# Matching three helices to a mixed strand-and-loop surface on LytE

## The site and its chemistry

The target is the probable peptidoglycan endopeptidase LytE from Clostridia, possibly a single domain of it. The binder is a small three-helix protein. The site poses a mixed problem: exposed strands and loops offer backbone groups that want hydrogen bonds, greasy and aromatic side chains want to be covered, and charged residues of both signs lie between them. A good binder must satisfy all three at once.

Structures and binding effects alike were computed, not measured; they are plausible, but remain predictions.

Target sequence: MAIIVYTVNKGDTLHNIAEKFGSSVNAIARANGIVAPFKIYPDQSLRIPVFEEPNFITYTVQPGDTLYSLAEYFGTTVGELANANELEDPETIAINQVLRIPIKVQSLPNIYTVKPGDTLYSIAKRFDTTVSELINLNKITTPNVIYPGQQIKLS

Starting design: SQERVRRAAEEFVKENPDIDDLTELQIRALRYAKRKGLDFSEREQQILLQLVRPMALRRKAAR

The two are predicted to dock like this:
């Protein structure tokens, strides 16, 4: 079971929120200490239990966001965002609107590209590891000689 | 829970204002979570990587 945090919008009820997120009125009420008559208010934060792990991240629209900028920021497309949120017009997102951002599964990054001025010491310190570990993992024979553009495996 | 991951991402990014390379930020965010003992699942790790991405890109755009 997962919890989504949702900010109440004007006109929301526990019923329509429960339908929106695949939850139930009783589950939301219990998670938030809400008792009958189940009143909720704009800007109230709700913990929304869902029974399946959602295949999306929730994101609250900030001033200056567009679907275009959010697609770039989250590494997705305007079309996918519009589809995941059932948006007819990509220009219609509003500040404080909660969007579904599809989760992208990818290889975890573990390779650092050396920049000018780096040493194994500075890289080890920055990535919370040791020079010995970097030498061993990357089979480095001349540890005082690393070059900008060189790829260093961190794990 | 996504909220745990979001708080970790926000805290990490606030503590590390000088990182604007996306790959570096993402690697260090993962190591930060490990160092803090947060024990994130593979799914939570993917969420962390996606959450820190806009934080880095907005900094770069603001320069």

In the starting model, binder helix 1 lay near target strand residues F56 and T58. Helix 2 faced P109, R126 and F127, and helix 3 ran from E53 past I57 and K104 to Y73 and F74. Each design below was compared with the current lead, which at first was this starting binder.

## Helix 1 beside the F56–T58 strand

The first design carried Q2I and R6S, both on helix 1. In comparison to the current lead, it showed a predicted loss of affinity for the target, so the lead was kept. Q2 had hydrogen-bonded to the backbone of F56 and T58, and R6 to that of T58. The new side chains could not be placed dependably. Isoleucine cannot make such side-chain hydrogen bonds, which may have contributed, but the two mutations were not separated.

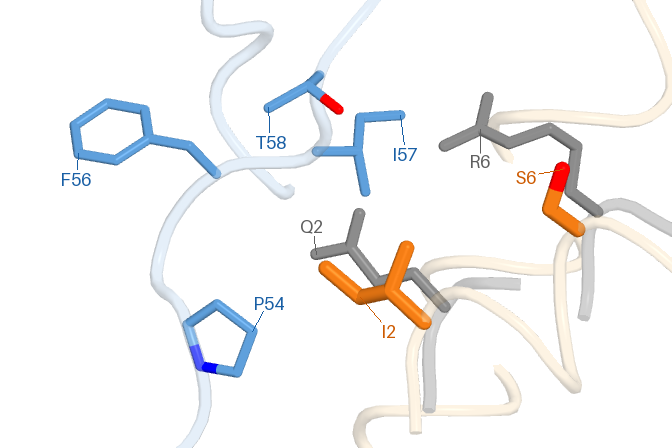
Close-up of Q2I and R6S near target residues P54, F56, I57 and T58, with the old side chains gray, the new ones orange and the target's residues blue. The close-ups each come from a single predicted structure, whose polar contacts are dashed; the text goes by what most predictions agree on, which may be fewer bonds.

## Helices 2 and 3 across the aromatic patches

The next design combined R28Y on helix 2 with L51V on helix 3. Scored against the target, it showed a large predicted loss in affinity and was set aside. R28 had hydrogen-bonded to the backbone of R126 and lain against R126 and F127, while L51 had only grazed I57. The modelled position of the new side chains was unreliable. Losing R28's polar contact is a possible reason, though the pair leaves the blame unassigned.

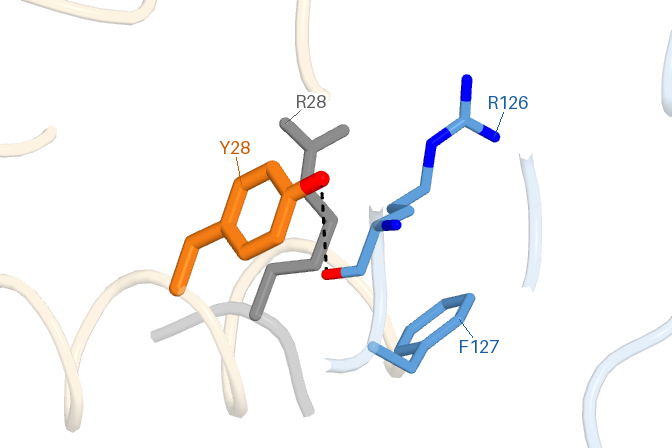
Close-up of R28Y beside target residues R126 and F127.

Another design paired Q26F on helix 2 with R53I on helix 3. The predicted strength of binding shrank greatly, and the lead did not change. Q26 had made only slight contact with P109. R53 had done more, hydrogen-bonding to the backbone of E72 and Y73 and covering Y73 and F74. Isoleucine could not replace those hydrogen bonds, a likely part of the loss, but neither new side chain had a trustworthy position and F26 may also have mattered.

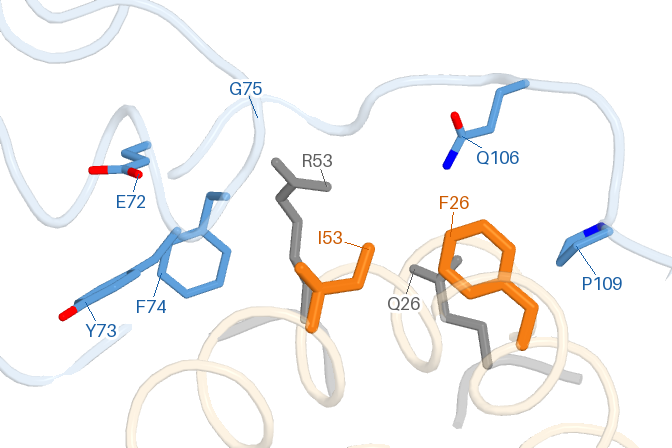
Close-up of Q26F and R53I, laid onto the earlier design's pose, with target residues E72, Y73, F74, G75, Q106 and P109.

## The start of helix 3, from E53 to the I57 strand

The next design carried R43Y and Q50A, both on helix 3. What it did to predicted binding, relative to the current lead, was essentially nothing, and it was not carried forward. R43 had formed a salt bridge with E53 and a hydrogen bond to the backbone of P54. Y43 still lay against E53 and hydrogen-bonded to the backbone of P54 and F56. Q50 had packed on I57 and K104 and hydrogen-bonded to the backbone of P102 and K104; A50 only brushed F74 and I103. Perhaps benefit at one position offset cost at the other.

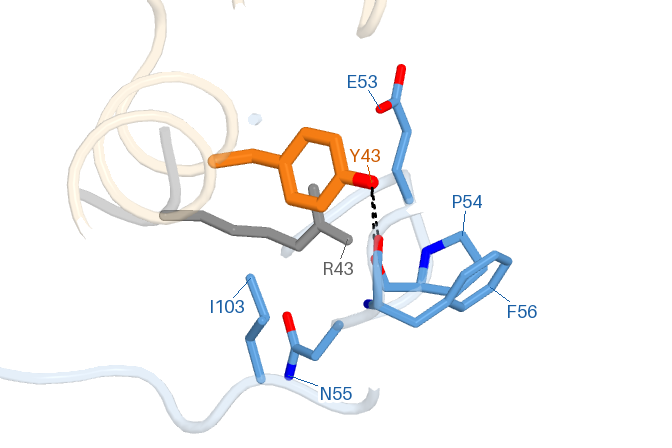
Close-up of R43Y near target residues E53, P54, N55, F56 and I103.

R43Y was then made alone, with Q50 intact. This was a predicted improvement on the current lead, and R43Y was carried forward. The salt bridge to E53 was gone, but Y43 packed on E53, P54 and I103 and kept the hydrogen bond to the backbone of P54. Tyrosine's aromatic surface probably suited this partly greasy spot better than arginine's charge. Comparison with the previous design also suggests that Q50A had cancelled the gain.

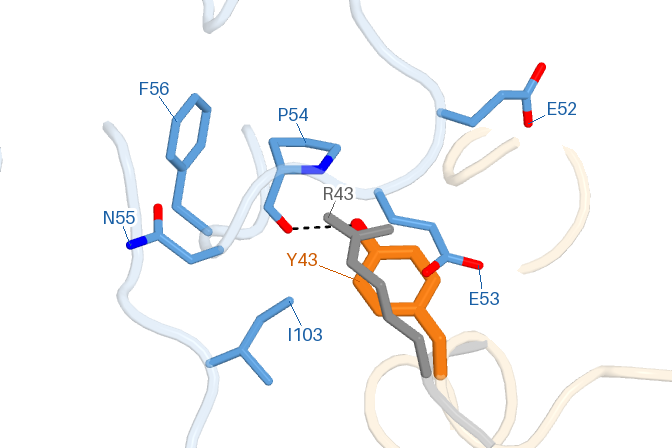
Close-up of R43Y near target residues E52, E53, P54, N55, F56 and I103.

I47V and L51W, both on helix 3, came next. With them, interaction with the target was predicted to be favoured, and both joined the lead. V47 kept its contact with I57 but gave up I103. W51 covered I57, Y59 and F74, where L51 had made little contact. Tryptophan's broad aromatic surface offers a likely reason, although the pair was never split. The gain came despite the loss of hydrogen bonds from Q2 and R6 to the backbone of T58.

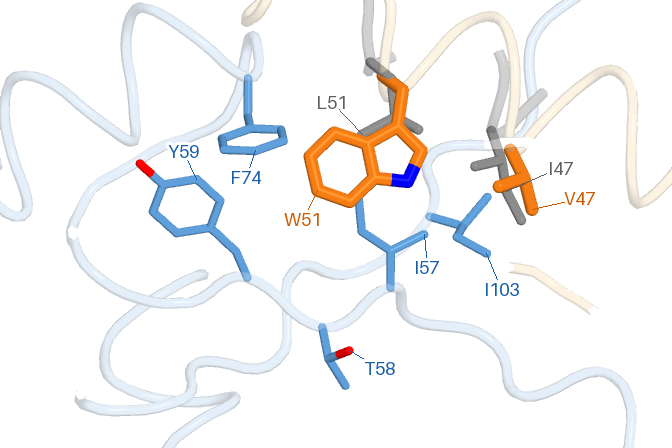
Close-up of I47V and L51W near target residues I57, T58, Y59, F74 and I103.

The following design put glutamate at the tyrosine position, Y43E. Compared with the current lead, it showed a large predicted loss of affinity for the target and was dropped. Packing on E53, P54 and I103 disappeared, as did the hydrogen bond to the backbone of P54; E43 merely grazed P54. A negative charge close to the target's own E53 was probably unfavourable, and glutamate has no aromatic ring to compensate.

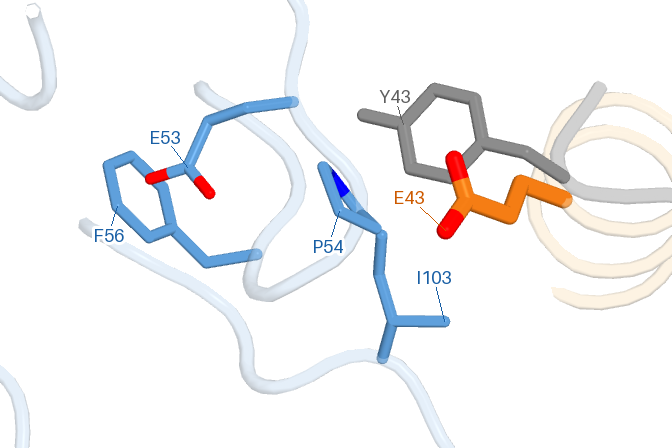
Close-up of Y43E near target residues E53, P54, F56 and I103.

## The middle of helix 3, from V105 to Y73

Q46G removed a side chain from helix 3. Scored against the target, the variant showed a predicted loss in affinity, leaving the lead in place. Q46 had packed on V105 and hydrogen-bonded to the backbone of Q106; G46 had only a faint contact with I103. Glycine has no side chain with which to replace either interaction, the simplest explanation. Contacts also shifted elsewhere, including the loss of R28's hydrogen bond to the backbone of R126.

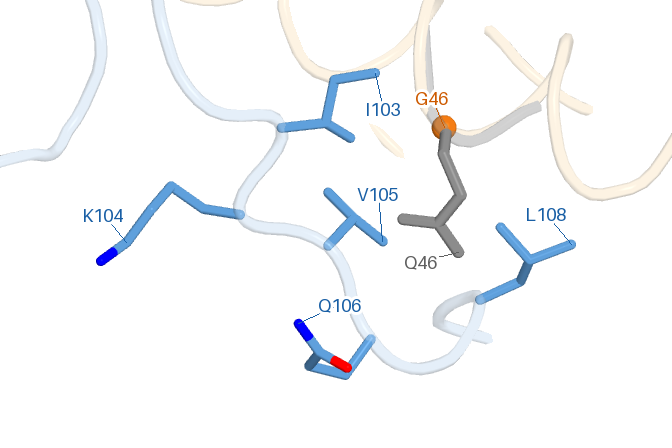
Close-up of Q46G near target residues I103, K104, V105, Q106 and L108.

P54A changed a helix 3 residue lying against Y73 and F74. For this variant, the predicted strength of binding grew, and the mutation was carried forward. A54 still packed on both target aromatics and added a hydrogen bond between its own backbone and that of Y73. Proline's side chain closes back onto its backbone nitrogen, while alanine leaves the backbone freer to bond, which probably helped.

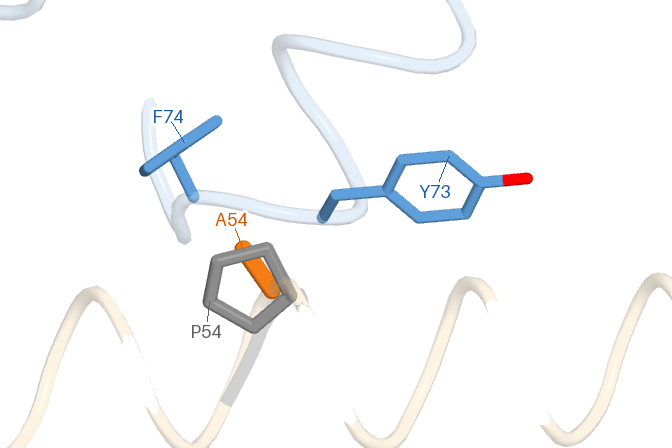
Close-up of P54A beside target residues Y73 and F74.

A61E, further along helix 3, was tried next. What it did to predicted binding, relative to the current lead, was essentially nothing, so the lead stayed unchanged. A61 had touched Y73 only lightly, whereas E61 formed a hydrogen bond with the Y73 side chain. That added contact brought no computed benefit; perhaps its value was offset by the cost of taking a charged group out of water.

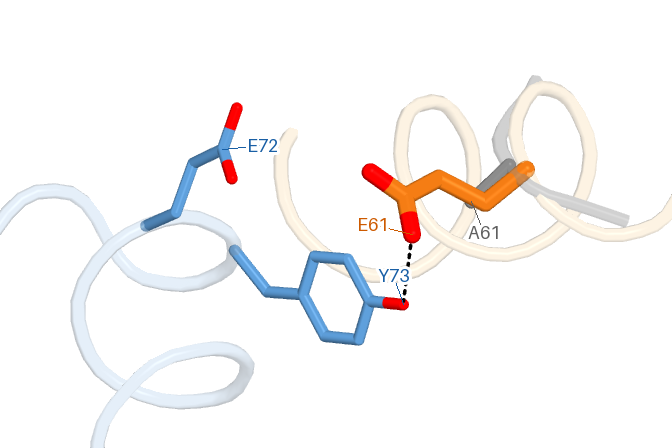
Close-up of A61E near target residues E72 and Y73.

## The binder's loops near E52 and E53

S1I altered the loop at the binder's start. Against the target, this was a predicted regression from the current lead, and it was rejected. S1 had no lasting target contact, and I1 gained only a slight one with E52. A greasy side chain has little to offer a charged glutamate, but so weak a contact does not explain the loss.

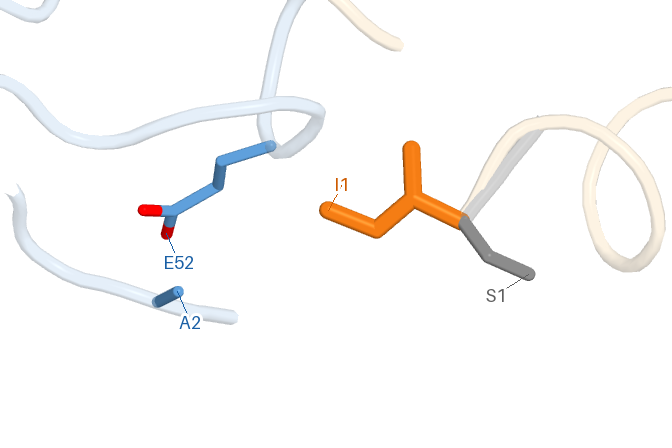
Close-up of S1I near target residues A2 and E52.

S41K changed the loop leading into helix 3. Under this mutation, interaction with the target was predicted to be strongly disfavoured, and the lead remained as before. S41 had lightly touched E53. Lysine carries the charge opposite to glutamate's, so simple attraction would not have suggested this result. With no reliable position for K41, the contacts leave it unexplained.

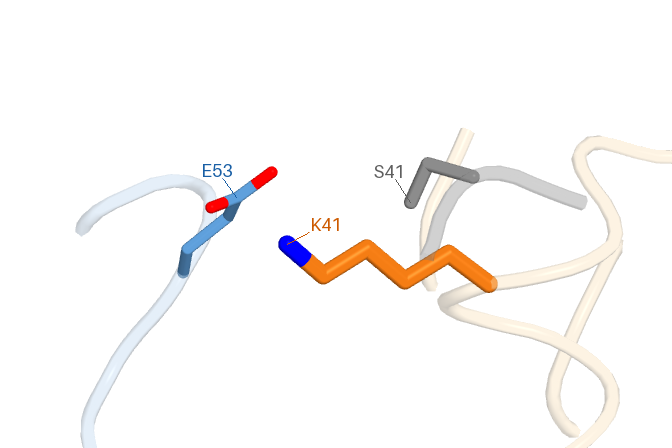
Close-up of S41K near target residue E53, with the variant laid onto the earlier design's pose.

## The P109 and K115–F127 side, and the K104 contact

L49F enlarged a greasy side chain on helix 3. In comparison to the current lead, it showed a predicted loss of affinity for the target and went no further. L49 had packed on Q106 and P109; F49 packed on L108 instead. Nearby, I27 lost L154, Q45 lost L108 and Q46 lost its packing on Q106. The larger ring probably fitted less well among these neighbours.

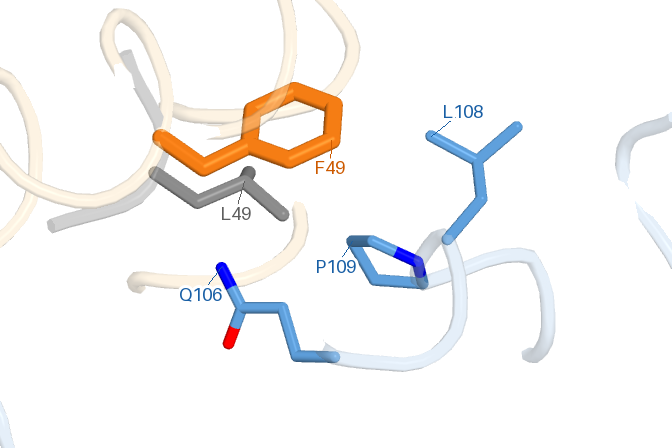
Close-up of L49F near target residues Q106, L108 and P109.

E24Q removed a negative charge from helix 2. Scored against the target, the variant showed essentially no predicted change in affinity, and the lead was retained. E24 had bridged K115 and R126 and packed on F127. Q24 instead hydrogen-bonded to the backbone of R126 and packed on that residue, while the binder's D21 gained a salt bridge with R126. These polar contacts may have made up for the lost charge and for weaker packing by I27.

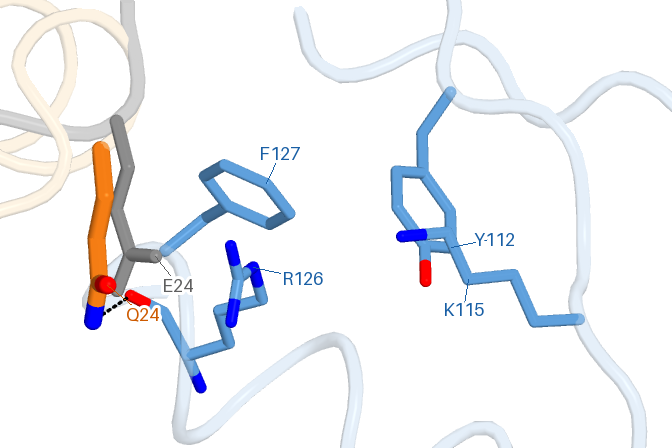
Close-up of E24Q near target residues Y112, K115, R126 and F127.

A54G returned to the helix 3 position beside Y73. The predicted strength of binding persisted, with no meaningful change, and A54 was kept. G54 retained the backbone hydrogen bond with Y73 but lost the side-chain packing on Y73 and F74. The surviving backbone bond may explain the tolerance, helped by small gains nearby, such as A61 packing on Y73.

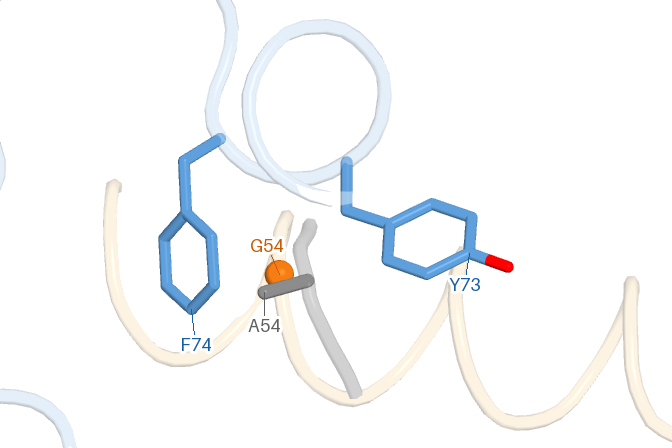
Close-up of A54G beside target residues Y73 and F74.

Q50D placed a shorter, acidic side chain in the middle of helix 3. What it did to predicted binding, relative to the current lead, was reduce it, so Q50 stayed. Q50 had packed on I57, I103 and K104 and hydrogen-bonded to the backbone of F74, P102 and K104. D50 kept only I57 and the K104 backbone bond. Its shorter reach probably cost the rest, and its negative charge near K104 did not make up for it.

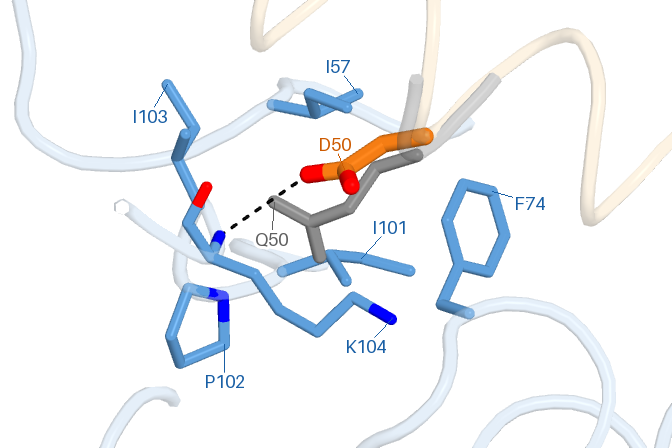
Close-up of Q50D near target residues I57, F74, I101, P102, I103 and K104.

The next design combined E24D and I27Y on helix 2. This was a predicted regression from the current lead, and neither mutation was adopted. D24 lost the salt bridges to K115 and R126. Y27 gained L108 and a hydrogen bond to the backbone of P109, but gave up packing on P109, N110 and L154. Aspartate's shorter side chain may have contributed, yet the two effects cannot be separated.

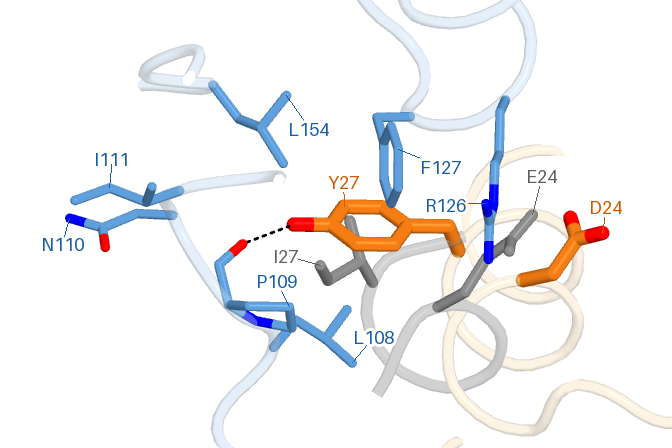
Close-up of E24D and I27Y near target residues L108, P109, N110, I111, R126, F127 and L154.

D21L changed the loop before helix 2. With this mutation, interaction with the target was predicted to be disfavoured, and the lead was kept. D21 had been only in slight contact with K115, and L21 had no steady contact at all. Removing a negative charge near basic K115 and R126 is a plausible cause, though I27 also lost its packing on P109 and N110.

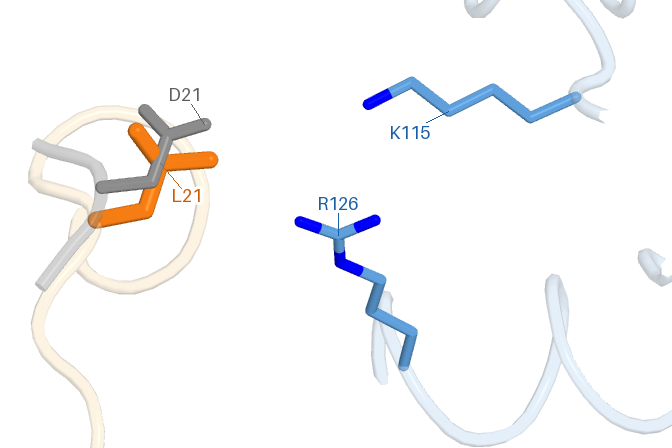
Close-up of D21L near target residues K115 and R126.

## The best design

The overall best design carried R43Y, I47V, L51W and P54A, and its predicted binding was far better than that of the starting binder.

Best design: SQERVRRAAEEFVKENPDIDDLTELQIRALRYAKRKGLDFSEYEQQVLLQWVRAMALRRKAAR

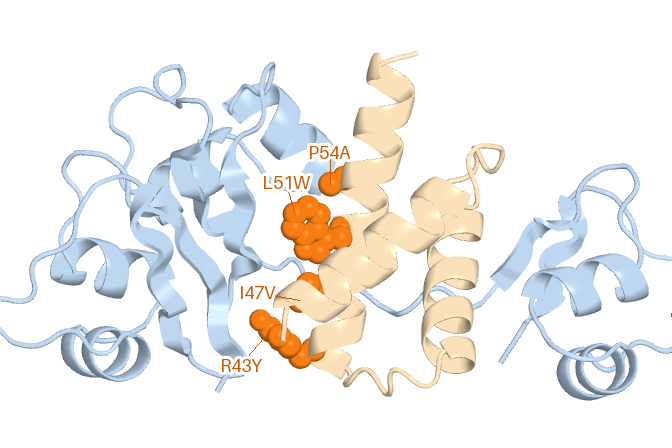
The whole complex, with the target pale blue, the binder pale orange and the side chains that differ from the start shown as orange spheres.

## What this target wants from a binder

The predictions favor a helix 3 that combines aromatic cover with well-placed amides. Position 43 favors tyrosine beside E53, P54 and I103; arginine was computed to be weaker and glutamate much weaker. Position 50 favors glutamine, long enough to reach the backbone of F74, P102 and K104, and position 46 favors glutamine near V105 and Q106. Position 49 favors leucine over phenylalanine. Tryptophan at 51, covering I57, Y59 and F74, is favored together with valine at 47, though their shares are unknown.

Position 54 favors a small residue that leaves the backbone free to bond with Y73: alanine and glycine were predicted to be about equal, and both looked better than proline.

On the other side, position 24 accepts glutamate or glutamine near R126, and a negative charge at position 21 is favored close to K115. Keeping isoleucine at 27 is sensible, but its replacement was tested only alongside E24D. Likewise, the polar residues at 2, 6, 28 and 53 match exposed target backbone, yet each was changed only in a pair.

The predictions advise against acid beside E53, shortened side chains where glutamines reach the backbone, and extra bulk at 49. They also disfavor S1I and S41K, for reasons the contacts do not reveal. Finally, an added contact is no guarantee of a gain, as A61E showed.